# Nanobody design against a bacterial four-helix bundle protein

The target was a four-helix bundle protein from bacteria.

Target sequence: MTELVPMDGHGTHHMAMAPRRRRNLLHQLDVYRCALQLYQAVRRIVSYFPRGEADLRSQMRRASRSVPFNIGEGVGKRGNARAASYEIALGETKEIIVALDCVEIDKLAPFEEVIAAQDLADRCAAMLTKLIGSVDRGRTP

Starting nanobody, numbered sequentially along the chain: QVQLQESGGGLVQAGGSLRLSCAASGNSYILWAMGWYRQAPGKEREFVAAISYNGKTKYADSVKGRFTISRDNAKNTVYLQMNSLKPEDTAVYYCASIVVGYWGQGTQVTVSS

Predicted structure:
Amino acid sequence: MTELVPMDGHGTHHMAMAPRRRRNLLHQLDVYRCALQLYQAVRRIVSYFPRGEADLRSQMRRASRSVPFNIGEGVGKRGNARAASYEIALGETKEIIVALDCVEIDKLAPFEEVIAAQDLADRCAAMLTKLIGSVDRGRTP
Amino acid sequence: QVQLQESGGGLVQAGGSLRLSCAASGNSYILWAMGWYRQAPGKEREFVAAISYNGKTKYADSVKGRFTISRDNAKNTVYLQMNSLKPEDTAVYYCASIVVGYWGQGTQVTVSS
């Protein structure tokens, strides 16, 4: 029985025993927090895959890790270089969207977890698109 | 902090209806995908319904056609309309933020024959 329990909750309101996070600018960014949640969701999803899906599992693991990496890289850059890093993250996010469609069609993971990941991917892509546009508008007349 | 609070449970006769509400407080990102789960005495918690932020829904086979999940994103609230209730629907009903993994305290639904 694969019940969705995205957290290790026991029905209590208490936050899990997550350690205090290091305070840095990345953890204040909505897009970075969304990308980490997407990464967590994808890692859980691929854990349900049967042996015959090792290639898809590997592809999704790589893409989901690449999204927050490229966001983090872009934050440390300016202008076109920043936008280029965000564009790479956006491409990886869209790869995840396609993969999640395949997961849904092939029923490789619990439906509710798949739609939660699809939500995160869509929102991550929307935020990245907005950030890329904002870099363009804020640079040169 | 995120808090989920269920309400609307109670005692109802078979064939009756109840509407559960789940109000969320805190950071808006908890409103991504939401779900309802239930746990009858002596049984494992089971999936009932889920809704994405954009309104895509899924139901357990045992409740299809009788239950409807909906959301009001402006109020940070998710609903479960339960019609044609059966004694087998008796359980504690929990709402959950699927991504973040927060759960409410639960609300008892008891369906008498």

All structures and outcomes here were computed, and none has been tested experimentally.

## The CDR loops and the target's C-terminal helix

The first trial made the substitution W32L in the binder's CDR1, where the tryptophan had rested against target L120 and R123. Predicted affinity was higher, and the variant became the running best. The binder settled into a new position, with the leucine keeping both partners and also reaching target D119. A compact aliphatic side chain may have fitted this helix surface more closely than the broad indole ring.

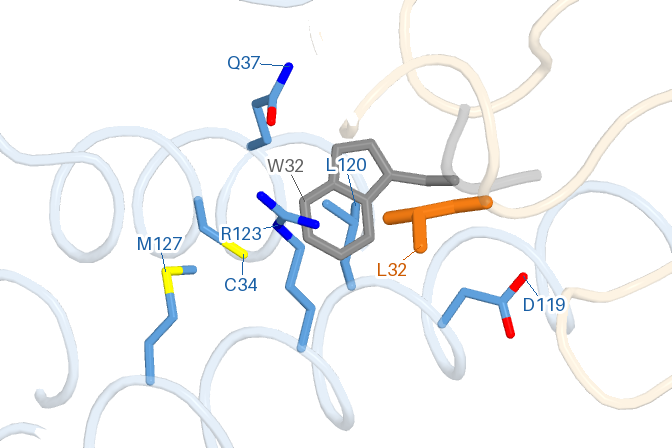
W32L near target D119, L120 and R123, with the old side chain in gray, the new one in orange and target residues in blue. Each close-up shows one of several predicted models, with close polar atoms joined by dashes; some don't hold up in repeat predictions, and the text doesn't count them.

Trial 2 tested A33S at the next CDR1 position. The alanine had nestled against target I115 and A116, while its backbone formed a hydrogen bond with D119. The variant ranked far lower, and no reliable binding arrangement emerged. Serine is only a little larger than alanine, so the likely difficulty was burying a hydroxyl against a nonpolar patch.

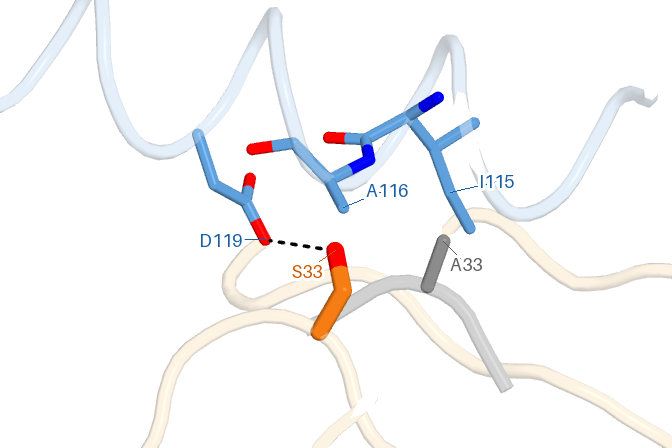
A33S with target I115, A116 and D119.

Trial 3 combined N54F in CDR2 with G101S in CDR3. The asparagine had only grazed target D122, and the glycine had lacked a consistent partner. The pair was predicted to be damaging and was dropped. In the repositioned complex, F54 brushed target D119 and D122, and S101 made a backbone hydrogen bond with target V5. Binder Y53 also gained packing against target D119, as did binder W103 against target L4 and V5. These added contacts did not explain the loss, although a phenyl ring beside two carboxylates may have been a poor match.

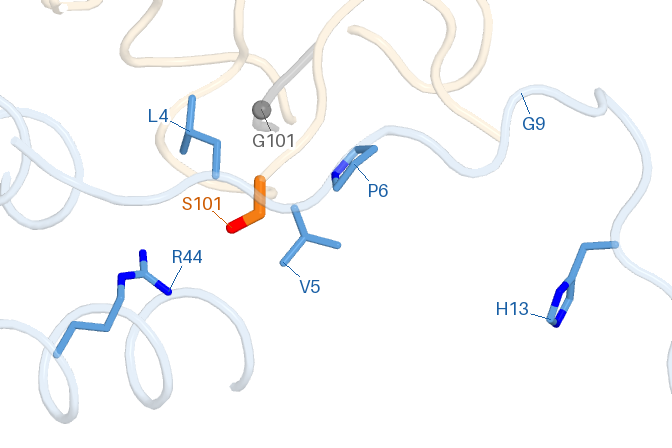
G101S with target L4, V5, P6 and R44.

In trial 4, A33Y put a large aromatic residue in place of the binder alanine that lay against target I115 and A116. Predicted affinity was much lower, and the binder could not be placed with confidence. The tyrosine probably had no room where the loop's backbone approached target D119. Together with the serine result, this suggested a site that needed a residue both small and nonpolar.

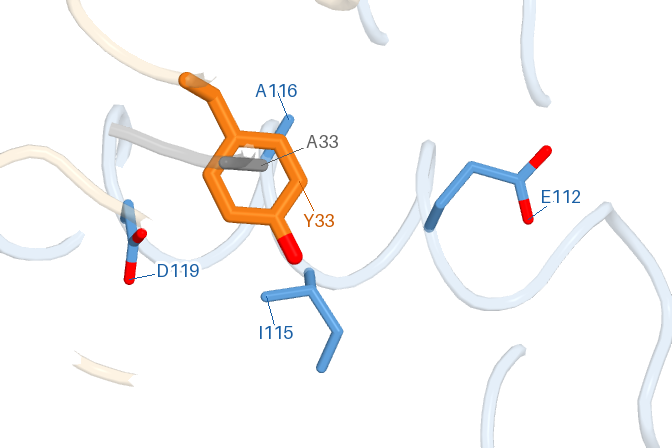
A33Y with target E112, I115, A116 and D119.

Trial 5 paired Y29R in CDR1 with V99I in CDR3. In the running best, the tyrosine had no lasting hold on the target, while the valine touched target A116 and L120. This combination ranked lower and was not kept. The binder moved, R29 made only glancing contact with target Q37, and I99 kept the valine's partners. Isoleucine's extra carbon may have crowded an already filled site, but its effect could not be separated from that of the arginine.

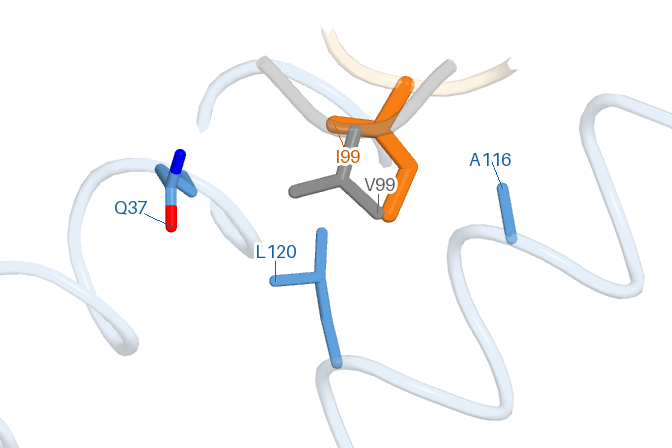
V99I with target Q37, A116 and L120.

## CDR2 and the edges of CDR1

Trial 6 introduced S52D in CDR2, where the serine had sat against target I115. The substitution was predicted to be severely damaging and left no dependable model of the complex. Aspartate would have brought a negative charge against a hydrophobic side chain and close to target D119. The cost of shedding water and the repulsion between carboxylates could both have contributed.

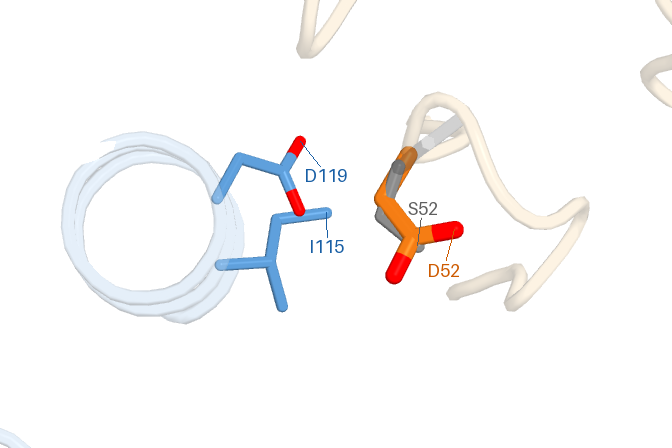
S52D with target I115 and D119.

Y29F, in trial 7, removed the hydroxyl from the CDR1 tyrosine that made no regular contact with the target. It was predicted to be tolerated, with essentially no change in rank, and the running best stood. Although the binder's placement altered, the phenylalanine also stayed clear of the target. The hydroxyl apparently contributed little.

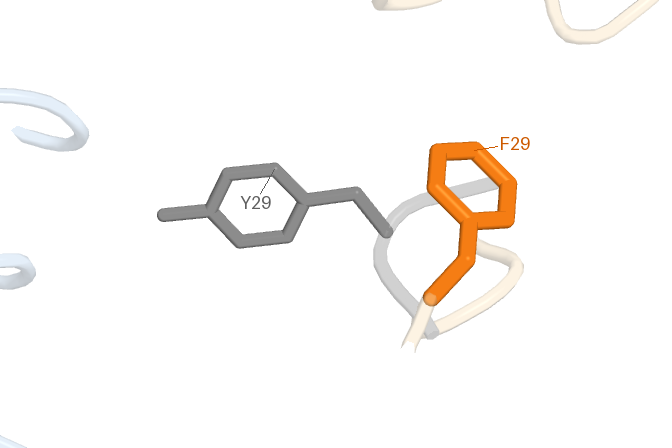
Y29F, with the old binder overlaid on the new pose and no target residue near enough to draw.

Trial 8 made the substitution S28V at another CDR1 position without a consistent target partner. Predicted affinity was about the same, so the serine was retained. The valine found no partner either, though the binder shifted and its Y29 gained a backbone hydrogen bond to target R123. That bond at the rim brought no evident net benefit.

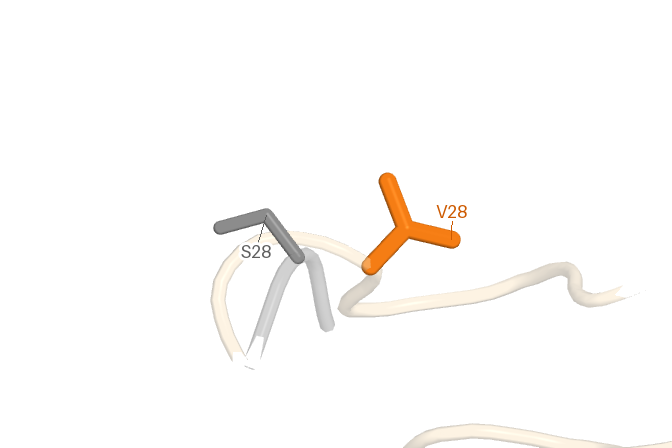
S28V, with the old binder overlaid on the new pose and no target residue within drawing range.

In trial 9, T57A shortened a CDR2 threonine that had lightly touched target F111. The variant ranked higher and took over as the running best. The alanine made similarly faint contact with F111, so the local contacts did not account for the gain. The binder did move, and losing the branched side chain may have let CDR2 settle more comfortably.

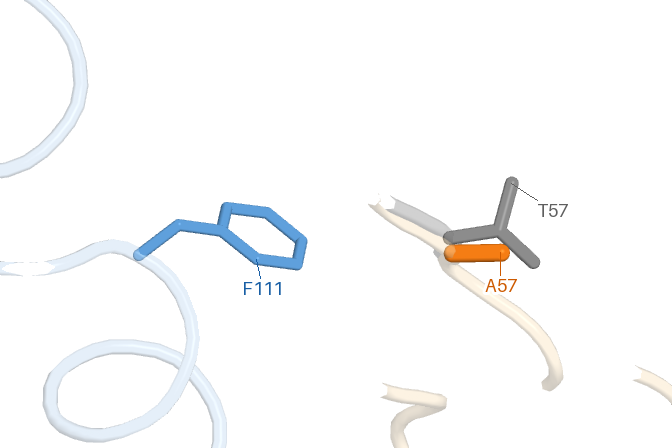
T57A beside target F111.

Trial 10 repeated A33S, now with T57A present. Binder A33 still lay against target I115 and A116, with its backbone bonded to D119. Predicted affinity was again far lower, and no credible complex was obtained. The same result in two backgrounds strengthened the inference that this close, nonpolar fit could not accommodate a hydroxyl.

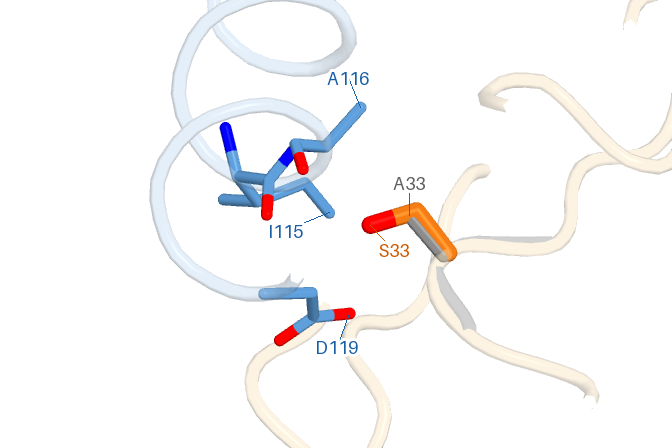
A33S alongside target I115, A116 and D119.

## CDR1 and CDR3 around the central contacts

Trial 11 brought together N27T in CDR1 and G101R in CDR3, at positions where neither old residue had engaged the target consistently. The pair was predicted to be advantageous, and both substitutions were carried forward. T27 remained out of contact, whereas R101 formed a salt bridge with target E113 and lay against target R44 despite their like charges. As the binder repositioned, its A50 met target F111 and its Y102 met target M7. The salt bridge was a plausible source of the gain, with the glutamate perhaps offsetting repulsion between the arginines, but neither substitution was tested alone.

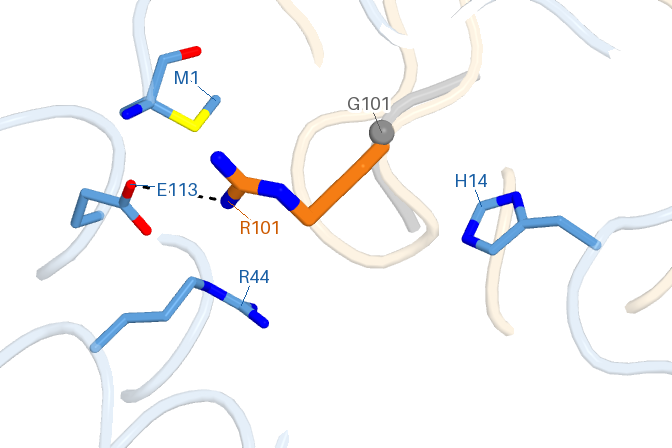
G101R with target R44 and E113, the old binder overlaid on the new pose.

Trial 12 changed two CDR1 residues, with S28G and L32F. The serine had skimmed target R123, and the leucine had rested on target D119 and L120. The variant ranked much lower and was discarded. G28 now grazed target R33, while F32 touched target C34, Q37, L120 and R123.

The displaced binder gained a hydrogen bond from its Y37 to target E112, and its I98 and V99 reached target E113 and Q37, respectively. However, binder A33 and S52 lost target I115, and binder A50 lost target F111. The aromatic ring may have levered the binder off this hydrophobic patch, consistent with leucine outranking tryptophan earlier, though the glycine could also have loosened the loop.

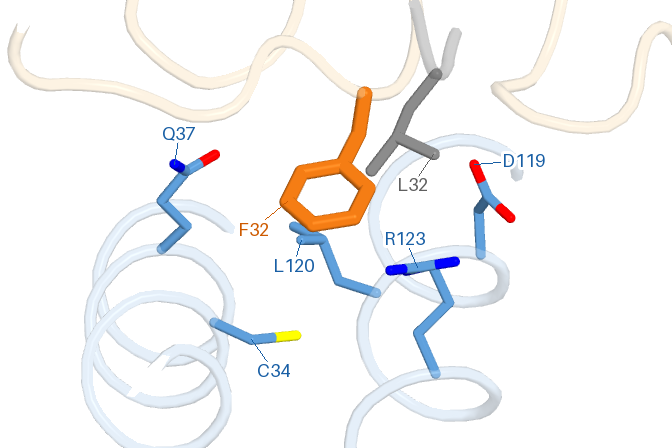
L32F with target C34, Q37, D119, L120 and R123.

## CDR2 beside target F111

In trial 13, K58G removed a CDR2 lysine side chain that had leaned on target F111. Predicted affinity was higher, making this the new running best. The glycine kept only marginal contact with F111, while binder V2, in the framework, gained contact with target M7. Removing the lysine may have relieved crowding or spared a charged group from sitting near a nonpolar surface, but the contacts did not establish the cause.

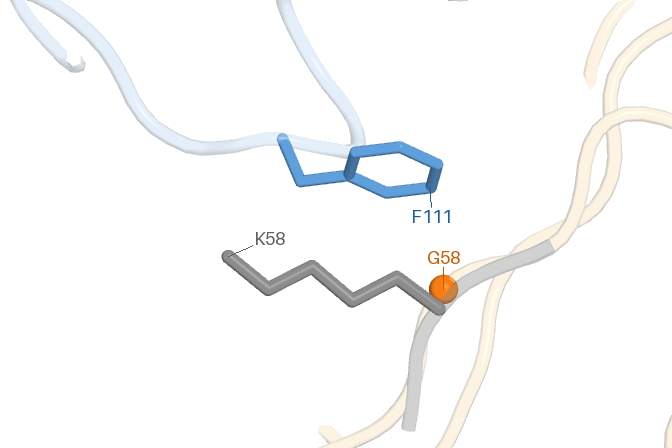
K58G beside target F111.

Trial 14 applied A50G to a CDR2 alanine whose residue touched target F111 and E112. The variant ranked about level with the running best and was not adopted. G50 only brushed target F111 and I115, and binder W103 lost its backbone hydrogen bond with target V5. Neither the methyl group nor that bond seemed essential here.

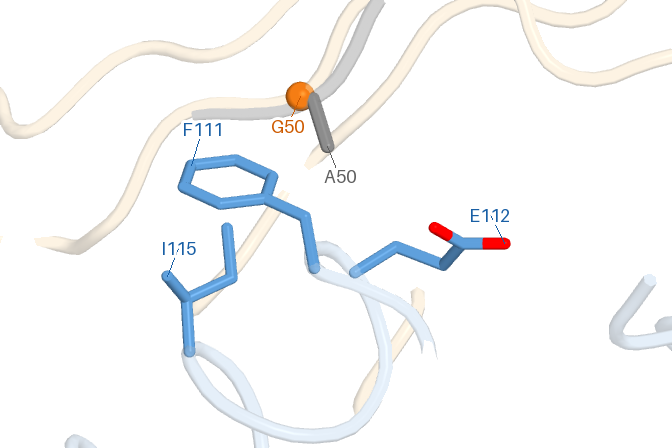
A50G with target F111, E112 and I115.

## The target's N-terminal segment and the CDR2 tip

Trial 15 tested Y102P in CDR3, where the tyrosine had lain across target V5 and M7. The substitution was predicted to be damaging, so the tyrosine stayed. The proline made no persistent contact, and the binder moved. Binder V2 and L4 both lost target M7, and binder Y37 lost target L4. Proline removes the aromatic surface and restricts the backbone, which probably disturbed the pairing between this stretch of the binder and the target's N-terminal segment.

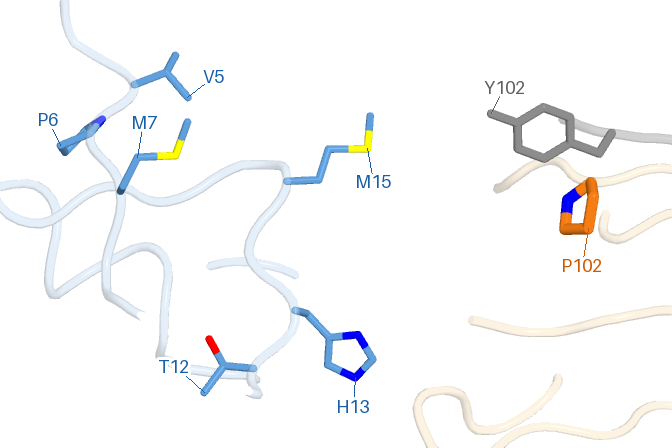
Y102P with target V5, P6 and M7.

Trial 16 made two CDR3 substitutions, I98K and R101I. The isoleucine had pressed against target E112 and A116. The arginine had touched target L4 and R44, formed a salt bridge with E113 and made a backbone hydrogen bond with V5. Predicted affinity was far lower, and both were rejected.

In the altered arrangement, K98 only skimmed target R44, E112 and A116, and I101 had no stable partner. Binder V2, L4 and Y37 again lost their contacts with the N-terminal segment. Placing a charge at a packing site while removing one from a salt bridge probably undermined CDR3, though the share of each was unknown.

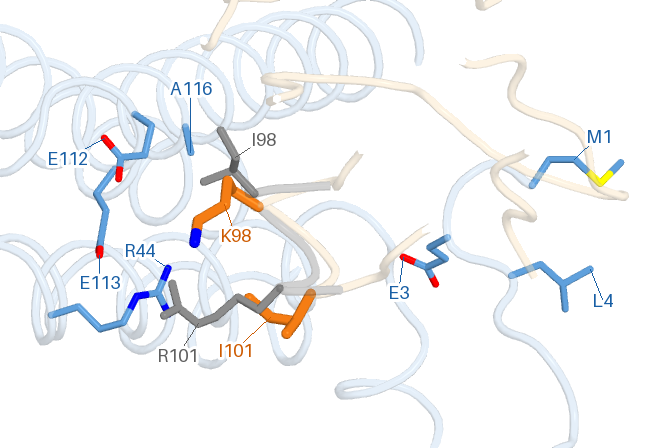
I98K and R101I with target L4, R44, E112, E113 and A116.

Trial 17 introduced N54K at a CDR2 asparagine that had no consistent target contact in the running best. It was predicted to be tolerated, with no appreciable change, and was not carried forward. The lysine likewise found no partner, although binder Y29 came to touch target Q37. The new charge probably remained in solvent, where it mattered little.

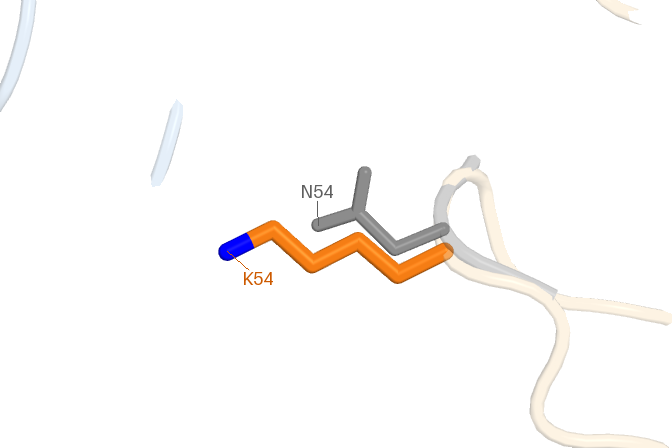
N54K, with no target residue close enough to be shown.

## The best design and the target's preferences

The best design came from trial 13 and carried N27T, W32L, T57A, K58G and G101R. It ranked far higher than the starting nanobody, and its interface was predicted with confidence.

Final sequence: QVQLQESGGGLVQAGGSLRLSCAASGTSYILLAMGWYRQAPGKEREFVAAISYNGKAGYADSVKGRFTISRDNAKNTVYLQMNSLKPEDTAVYYCASIVVRYWGQGTQVTVSS

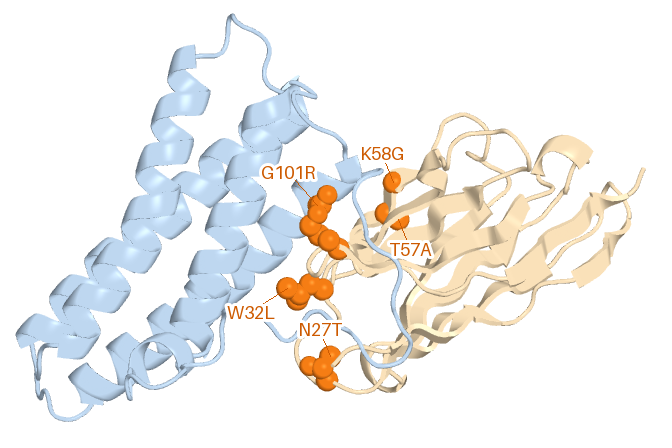
The whole final complex, with the target in pale blue, the binder in pale orange and side chains that differ from the start as orange spheres.

The predictions favored a close fit along the target's C-terminal helix, from F111 to R123. Binder position 33 needed alanine against target I115 and A116, with its backbone bonded to D119, and position 52 suited a small, uncharged serine. Aliphatic residues at binder 32, 98 and 99 covered the surface around target A116 and L120, with leucine preferred at 32. Small residues were favored at binder 57 and 58, near target F111. Binder K56, never varied, formed a salt bridge with target E104 and a hydrogen bond with Q118.

A second modelled anchor was the target's N-terminal segment, L4 to M7. It was held by the aromatic binder residues Y102 and W103, by backbone hydrogen bonds from R101 and W103, and by framework V2, L4 and Y37. Arginine at binder 101 also supplied a positive partner for target E113.

The predictions argued against a hydroxyl or bulky ring at binder 33, an acid at 52 and proline at 102. Phenylalanine at 32, lysine at 98 and isoleucine at 101 were also suspect, although each was tried only in a pair. Single substitutions at the peripheral binder positions 28, 29 and 54 left predicted affinity about where it was.